Shaping a minibinder against a bacterial amino-acid acetyltransferase

The starting design is a 65-residue minibinder that lays two helices against its target, a bacterial amino-acid acetyltransferase.

The target sequence is: MRRARPEDLPAVLELLEQAALPRRGVEQHLGHFLLEFDGATLVGCAGLEVYGDAGLLRSVAVRPEYRSRGVAGRLVGALLEQARRQGLKSLSLLTTTAEGYFPRYGFARVAREQLPPALYASEEFRGACPEGAVALHLTLG

The starting binder is: DEEDIRMYKELAANAQEQVAFARRKLADPDISPAKRRTYESMLRAFEKHRDRYLRELLERENKQQ

The predicted pose of the binder on its target:
């Protein structure tokens, strides 16, 4: 597992496309993405957008042949630890498919209007994420 | 602590790589207006992140002396 470098962008975008996840905004925030590799192959990613003391979790994707091997858990867990250590006050996400996954980390469903307003500048809030996506929120310590 | 120092070193170095990349893209005279806006936003964001992470790093390194 390592942080994304600018040269990783094509591999990240390919993984997101295969997972049918939004690609808008990834380039602007790539430096806060964590990546997991098997040799030279990108097998998973998880992304973070930082807006002051609020974080937007996005782009959690794992190659199908690597699922159920703890890849997503390691990536999300590492981003949560980093967010706490750097003093973020919250993490939020918009999801259509993973509402049942994130409660294990303490995320709870909220109305979008209850999310930190700083997140409204993100591409996901501006329409990159489907309108039916559920908002999940985690207050950090 | 040493984990915080390691983390801020990595974050600062990574932010600086993003800054350098955005500057290279903005140096292209044929850059489209949409891409210029994207890379200008990226540059401003990661300059602020880098400066904050360097400040946090220096603060923690001083406490270890």
């Amino acid at each position: 597992m390592r942080r994304a470098r600018p040269e990783d962008l094509p591999a990240v975008l390919e993984l997101l496309e295969q997972a049918a996840l939004p690609r808008r905004g990834v380039e602007q925030h790539l430096g806060h993405f964590l990546l997991e590799f098997d040799g030279a192959t990108l097998v998973g990613c998880a992304g973070l957008e930082v807006y002051g003391d609020a974080g937007l979790l996005r782009s959690v994707a794992v190659r199908p042949e690597y699922r159920s091997r703890g890849v997503a858990g390691r990536l999300v867990g590492a981003l949560l630890e980093q967010a706490r250590r750097q003093g973020l006050k919250s993490l939020s996400l918009l999801t259509t498919t993973a509402e049942g996954y994130f409660p294990r980390y303490g995320f709870a469903r909220v109305a979008r209007e209850q999310l930190p307003p700083a997140l409204y500048a993100s591409e996901e809030f501006r329409g990159a994420c489907p309108e039916g996506a559920v908002a999940l929120h985690l207050t950090l310590g | 602590d040493e984990e915080d120092i390691r983390m801020y070193k990595e974050l600062a170095a990574n932010a600086q790589e993003q800054v350098a990349f955005a500057r290279r893209k903005l140096a292209d005279p044929d850059i489209s207006p949409a891409k210029r806006r994207t890379y200008e936003s990226m540059l401003r964001a990661f300059e602020k992140h880098r400066d904050r992470y360097l400040r946090e790093l220096l603060e923690r390194e001083n406490k270890q002396q």

Along the binder's first helix, E3 and D4 pair with target R85, E10 with target R3, and E17 with target R5, while Q18 and F21 rest against target P6. The second helix runs past target E27 to H32, and its Y53 hydrogen-bonds to target H32 and Q86. All structures and effects on binding here are computed, so they are plausible estimates rather than measurements.

What happens with R to A at position 37, in the binder's second helix? The modelled interface improves, and this variant becomes the best design so far. Neither side chain keeps a steady contact with the target, so the contacts do not explain the gain.

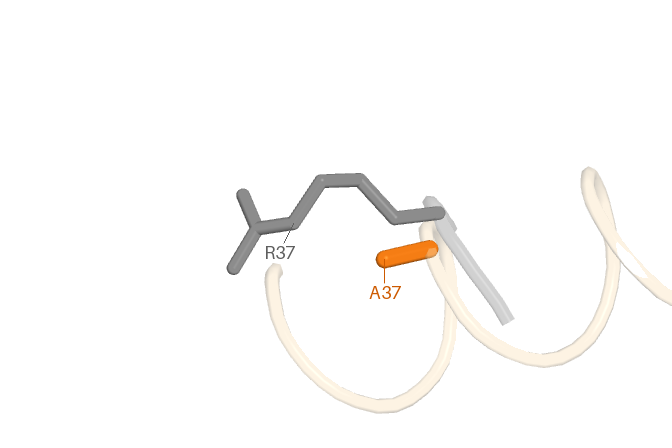
R to A at position 37, old side chain in gray and new in orange; target residues, blue in close-ups, are too distant to appear here. Throughout, dashed lines are the polar contacts of just the one model drawn; only those that persist from model to model count as bonds in the text.

How does the binder fare with Q to M at position 18 and T to E at position 38, one in each helix? Computed binding stays about level, and neither replacement is kept. M18 retains the glutamine's contacts with target P6 and G31 and adds R5 and L30. Binder E38 gives up the threonine's contact with target Q28 and sits near the similarly charged target E27. Better packing and charge repulsion may cancel out.

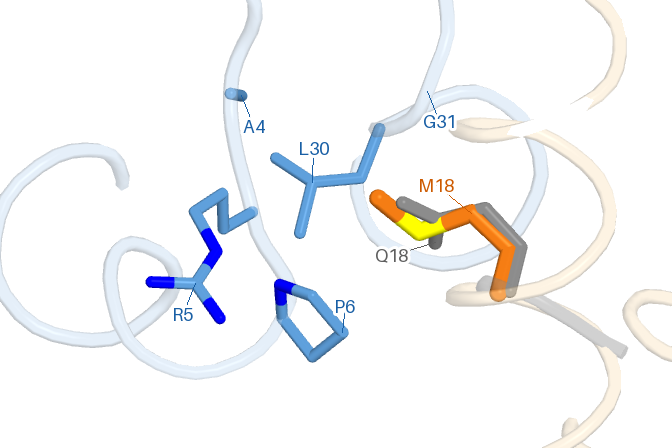
Q to M at position 18, beside target A4, R5, P6, L30 and G31.

What about E to R at position 10 together with H to R at position 49? The calculation strongly disfavors this variant, and it is dropped. Binder E10 had formed a salt bridge with target R3, and H49 had rested against target H32 and V50. An arginine facing R3 could be repelled, but the variant cannot be placed reliably on the target, and neither replacement can be singled out.

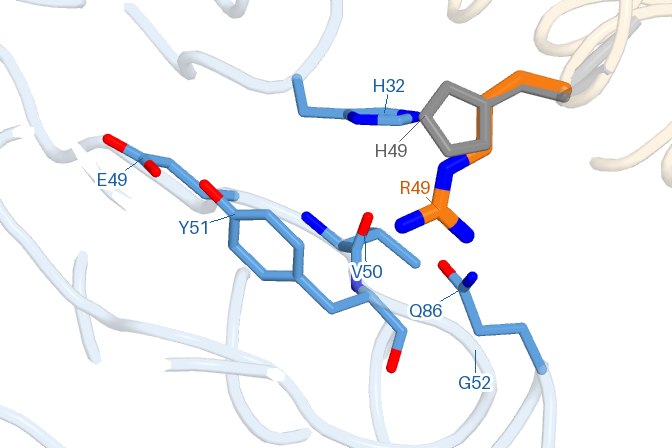
H to R at position 49, overlaid on the earlier design's pose, with target H32, E49, V50, Y51, G52 and Q86.

What follows from N to H at position 14 and E to D at position 17, both in the first helix? The modelled interface deteriorates sharply, so the pair is discarded. H14 preserves the asparagine's contacts and adds a hydrogen bond to the backbone of target G31. The shorter D17 loses the salt bridge to target R5 and only grazes P6. That lost reach is a plausible cause, though binder D1 and D4 also lose their bridges to target R85.

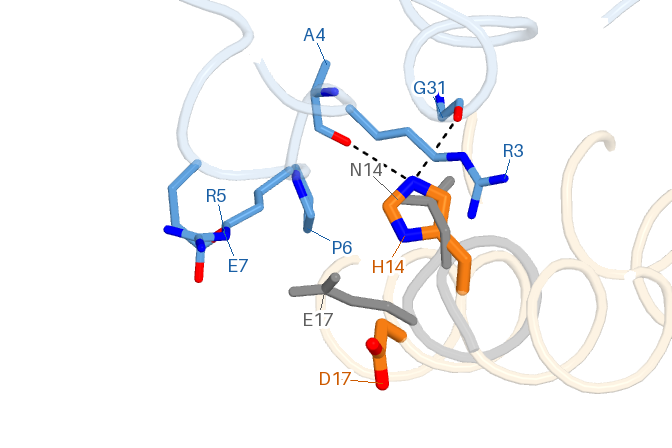
N to H at position 14 and E to D at position 17, with target R3 to E7 and G31.

How do Y to H at position 39 and M to Y at position 42 affect the design? Computed binding falls steeply, and both are left behind. In the second helix, Y39 had hydrogen-bonded to target E27 and M42 had leaned on target Q28. No dependable bound arrangement emerges for the variant, so the cause remains open.

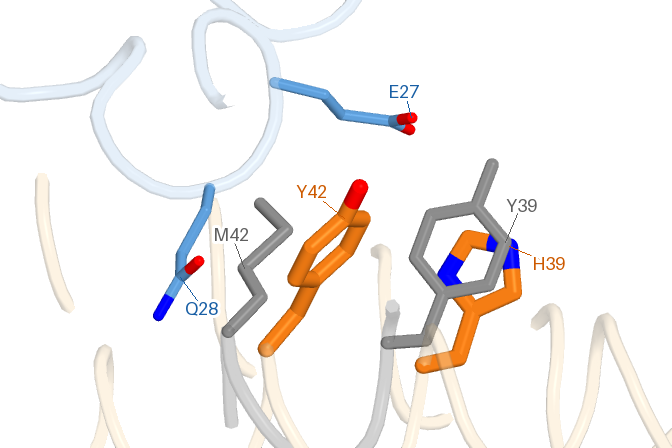
M to Y at position 42 and Y to H at position 39, near target E27 and Q28.

What does N to S at position 14 do? Computed binding goes up, and S14 joins A37 in the best design so far. The asparagine lay against target R3 and G31 and hydrogen-bonded to the backbone of A4. Serine bonds to the backbone of G31 instead, and binder L11 gains contact with target Q82. The small side chain may let the first helix settle more comfortably against these loops.

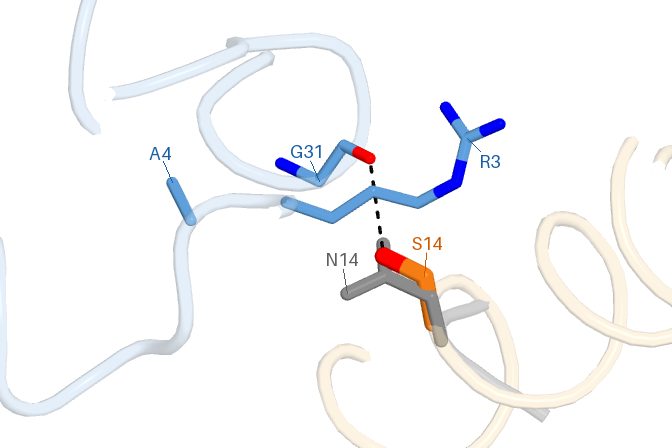
N to S at position 14, with target R3, A4 and G31.

And Y to T at position 8, earlier in the same helix? This variant is heavily disfavored by the calculation, and Y8 stays. The tyrosine lies against target Q86, whereas threonine makes no lasting contact, probably because it is too short. Binder M7 also loses touch with Q86, although L11 picks it up.

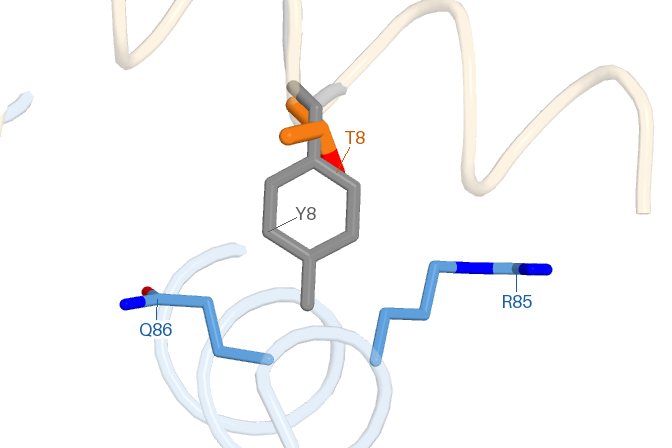
Y to T at position 8, beside target R85 and Q86.

What comes of M to D at position 7 combined with Q to M at position 18? The modelled interface improves, and both replacements are carried forward. Binder D7 trades the methionine's packing against target Q82, R85 and Q86 for a salt bridge with R85. Binder M18 covers target R5, P6 and L30, where glutamine met P6 and G31. Both the charge pairing and the greasier side chain seem suited to their sites, but their shares of the gain cannot be separated.

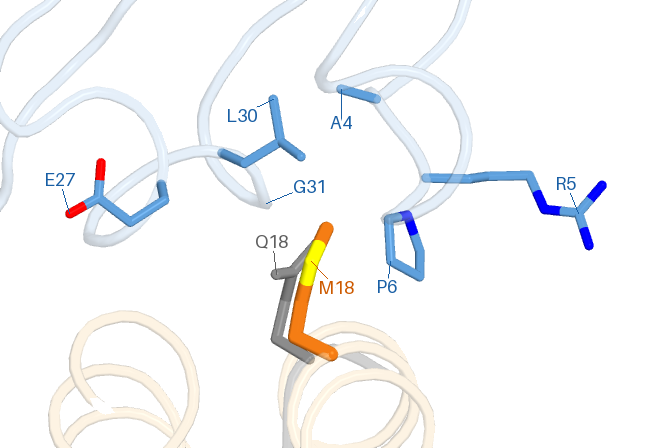
Q to M at position 18, among target A4, R5, P6, E27, L30 and G31.

How does Y to F at position 53, in the second helix, turn out? Computed binding drops a long way, so the tyrosine is retained. Without the hydroxyl, the hydrogen bonds to target H32 and Q86 vanish, and the ring only brushes H32. Binder Y8 also loses a hydrogen bond to the backbone of target Q86, and binder H49 comes away from H32. The hydroxyl appears to tie two parts of the site together.

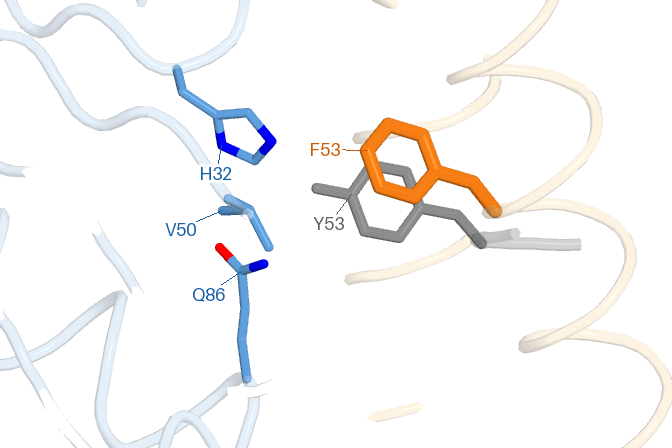
Y to F at position 53, with target H32, V50 and Q86.

What is the effect of S to E at position 14 plus M to F at position 18? The calculation shows no real preference, and the best design so far stands. Binder S14 by now only skims target R3 and G31, while E14 forms a salt bridge with R3. F18 keeps the methionine's partners and adds target G31. However, binder E17 loses its bridge to target R5, which may offset these gains.

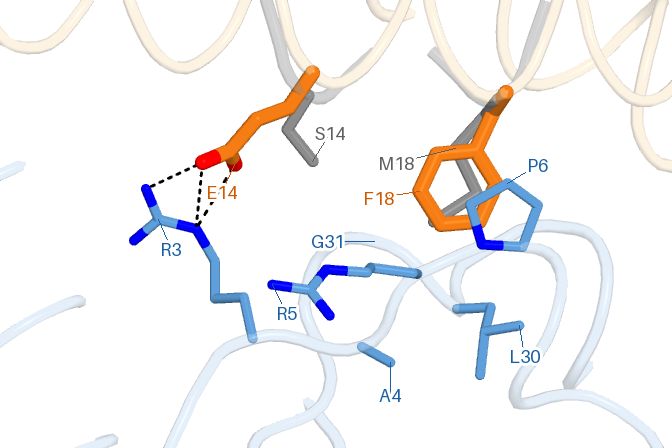
M to F at position 18 and S to E at position 14, with target R3 to P6, L30 and G31.

Where does H to Q at position 49 lead? The modelled interface deteriorates, and H49 remains. Glutamine preserves the hydrogen bond to the backbone of target Q28, but neither it nor binder Y53 now packs against target H32. This suggests that a ring at position 49 helps to enclose that histidine.

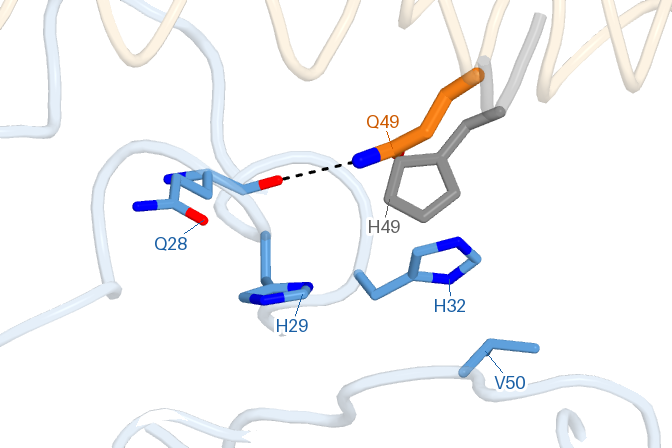
H to Q at position 49, near target Q28, H29, H32 and V50.

What happens with Y to T at position 53? The calculation disfavors it by a wide margin, and it is not adopted. Threonine has a hydroxyl but is apparently too short to deliver it to target H32 and Q86, and it holds no stable contact at all. New contacts elsewhere, including a salt bridge from binder D4 to target R85, do not make up the loss.

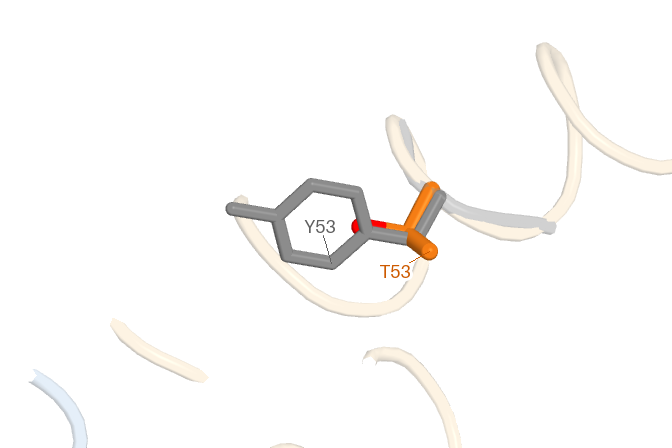
Y to T at position 53, with the old binder overlaid on the new pose and no target residue near enough to draw.

How about R to Y at position 52, one residue earlier? Computed binding goes down, so R52 stays. The arginine sits at the fringe of the interface, just grazing target V50 and G52, and tyrosine grazes only G52. Such faint contacts do little to explain the decline.

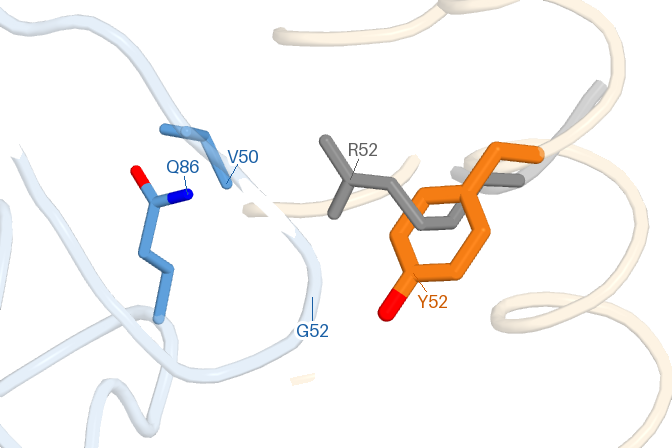
R to Y at position 52, with target V50, G52 and Q86.

What does E to M at position 17 bring to the first helix? The modelled interface deteriorates badly, and the variant is set aside. Methionine lies against target R5 and P6 and removes a negative charge from beside target E7, but it cannot form the glutamate's salt bridge with R5. That pairing seems to be worth more than the packing and the relief from repulsion.

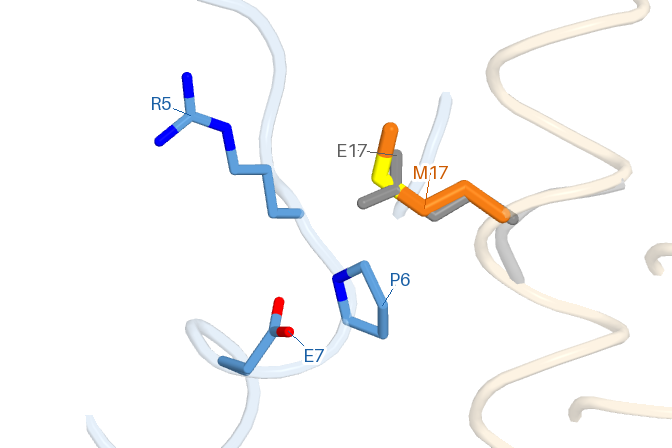
E to M at position 17, beside target R5, P6 and E7.

And E to P at position 17? Computed binding again falls sharply, and E17 is kept. Proline loses the bridge to target R5 and scarcely reaches P6. It may also distort the helix, though the missing salt bridge is what it shares with aspartate and methionine at this position.

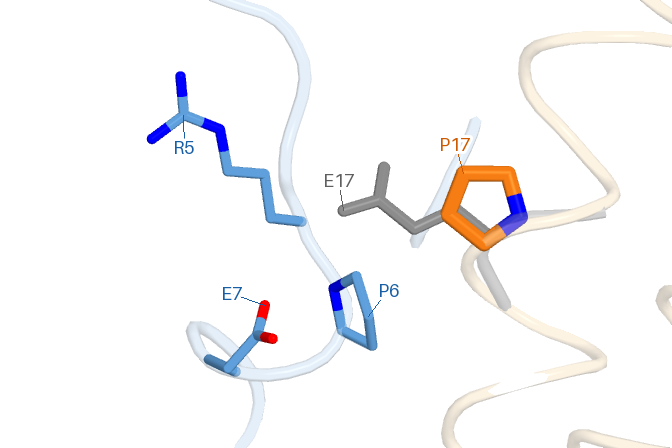
E to P at position 17, beside target R5, P6 and E7.

How does the design respond to M to L at position 18? The variant is strongly disfavored by the calculation, and M18 stays. Leucine still meets target P6 and L30 but no longer R5, and binder H49 loses its hydrogen bond to the backbone of target Q28. Methionine and phenylalanine both reach R5, so length and shape probably matter here as well as hydrophobicity.

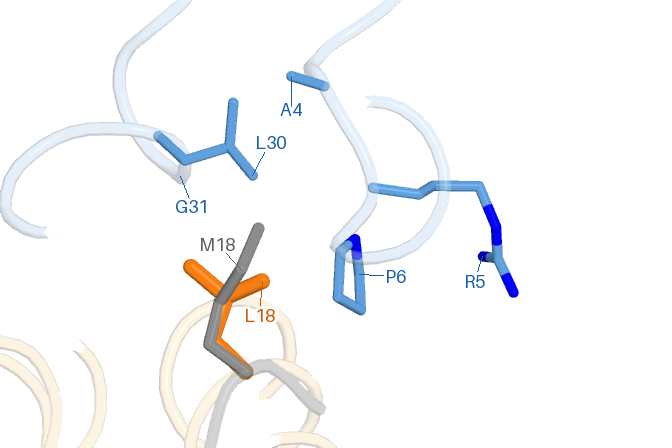
M to L at position 18, with target A4, R5, P6, L30 and G31.

What results from S to Q at position 14 alongside H to Y at position 49? The modelled interface is about as good as before, and neither is carried forward. Binder Q14 turns the serine's glancing contact with target R3 into packing and a hydrogen bond. Binder Y49 gives up the bond to target Q28, hydrogen-bonds to H29 and the backbone of V50, and rests against both of them and H32. The contacts do not show why this brings no gain.

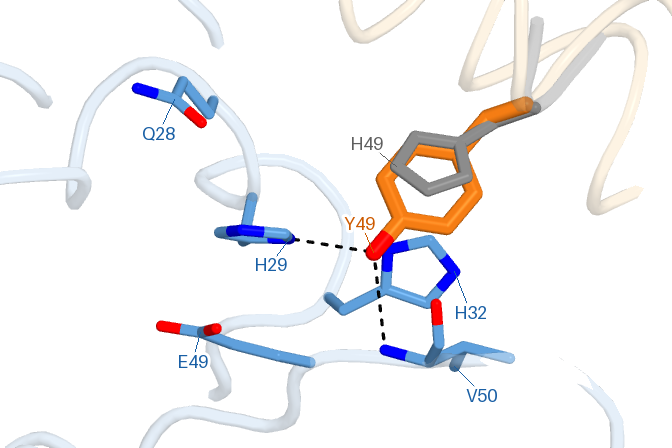
H to Y at position 49, among target Q28, H29, H32, E49 and V50.

What about S to A at position 41, in the second helix? Computed binding is essentially unchanged, and S41 remains. Alanine gives up hydrogen bonds to target E27 and Q28 and simply sits against Q28. Those bonds may be worth little, or new packing by binder E17 and M18 may compensate.

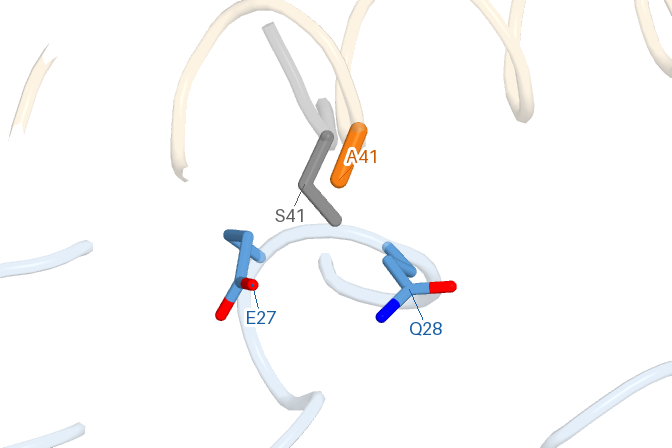
S to A at position 41, next to target E27 and Q28.

Which design comes out best overall? It is the one with R to A at position 37, N to S at position 14, M to D at position 7 and Q to M at position 18. The calculation favors it far above the start, and its interface is predicted with confidence.

Its sequence is: DEEDIRDYKELAASAQEMVAFARRKLADPDISPAKRATYESMLRAFEKHRDRYLRELLERENKQQ

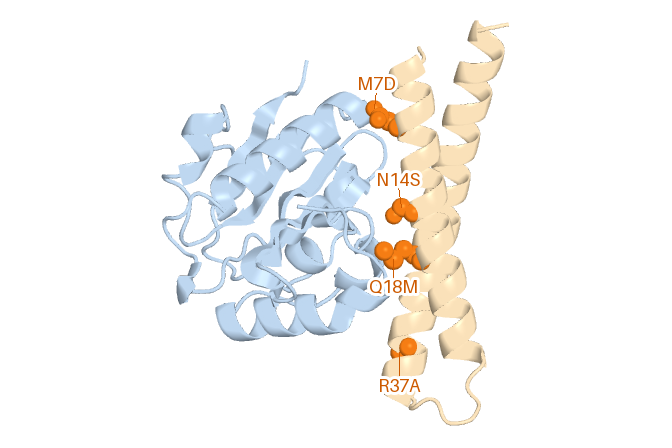
The final complex, with the target in pale blue, the binder in pale orange and side chains that differ from the start as orange spheres.

What, then, does this target want from a binder? On the first helix, the predictions favor a glutamate at position 17 that reaches target R5, a long hydrophobic side chain such as methionine at 18 across target R5, P6 and L30, and a tyrosine at 8 beside target Q86. Serine is preferred to asparagine at 14. Aspartate at 7, facing target R85, is favored in company with M18 but is untested alone.

On the second helix, the predictions favor tyrosine at 53, with its hydroxyl linking target H32 and Q86, and a ring at 49 against H32. Binder F46 lies along target Q28 to G31 and F21 against target P6 and E7, though neither is varied. Alanine is preferred to arginine at 37 for no visible reason, and position 41 accepts serine or alanine.

The predictions argue against shortening or neutralizing binder E17, leucine at 18, threonine at 8, glutamine at 49, tyrosine at 52, and removing either the ring or the hydroxyl of Y53. Extra contacts alone do not reliably raise computed binding, so the existing links to target R5, H32 and Q86 are the ones to protect first.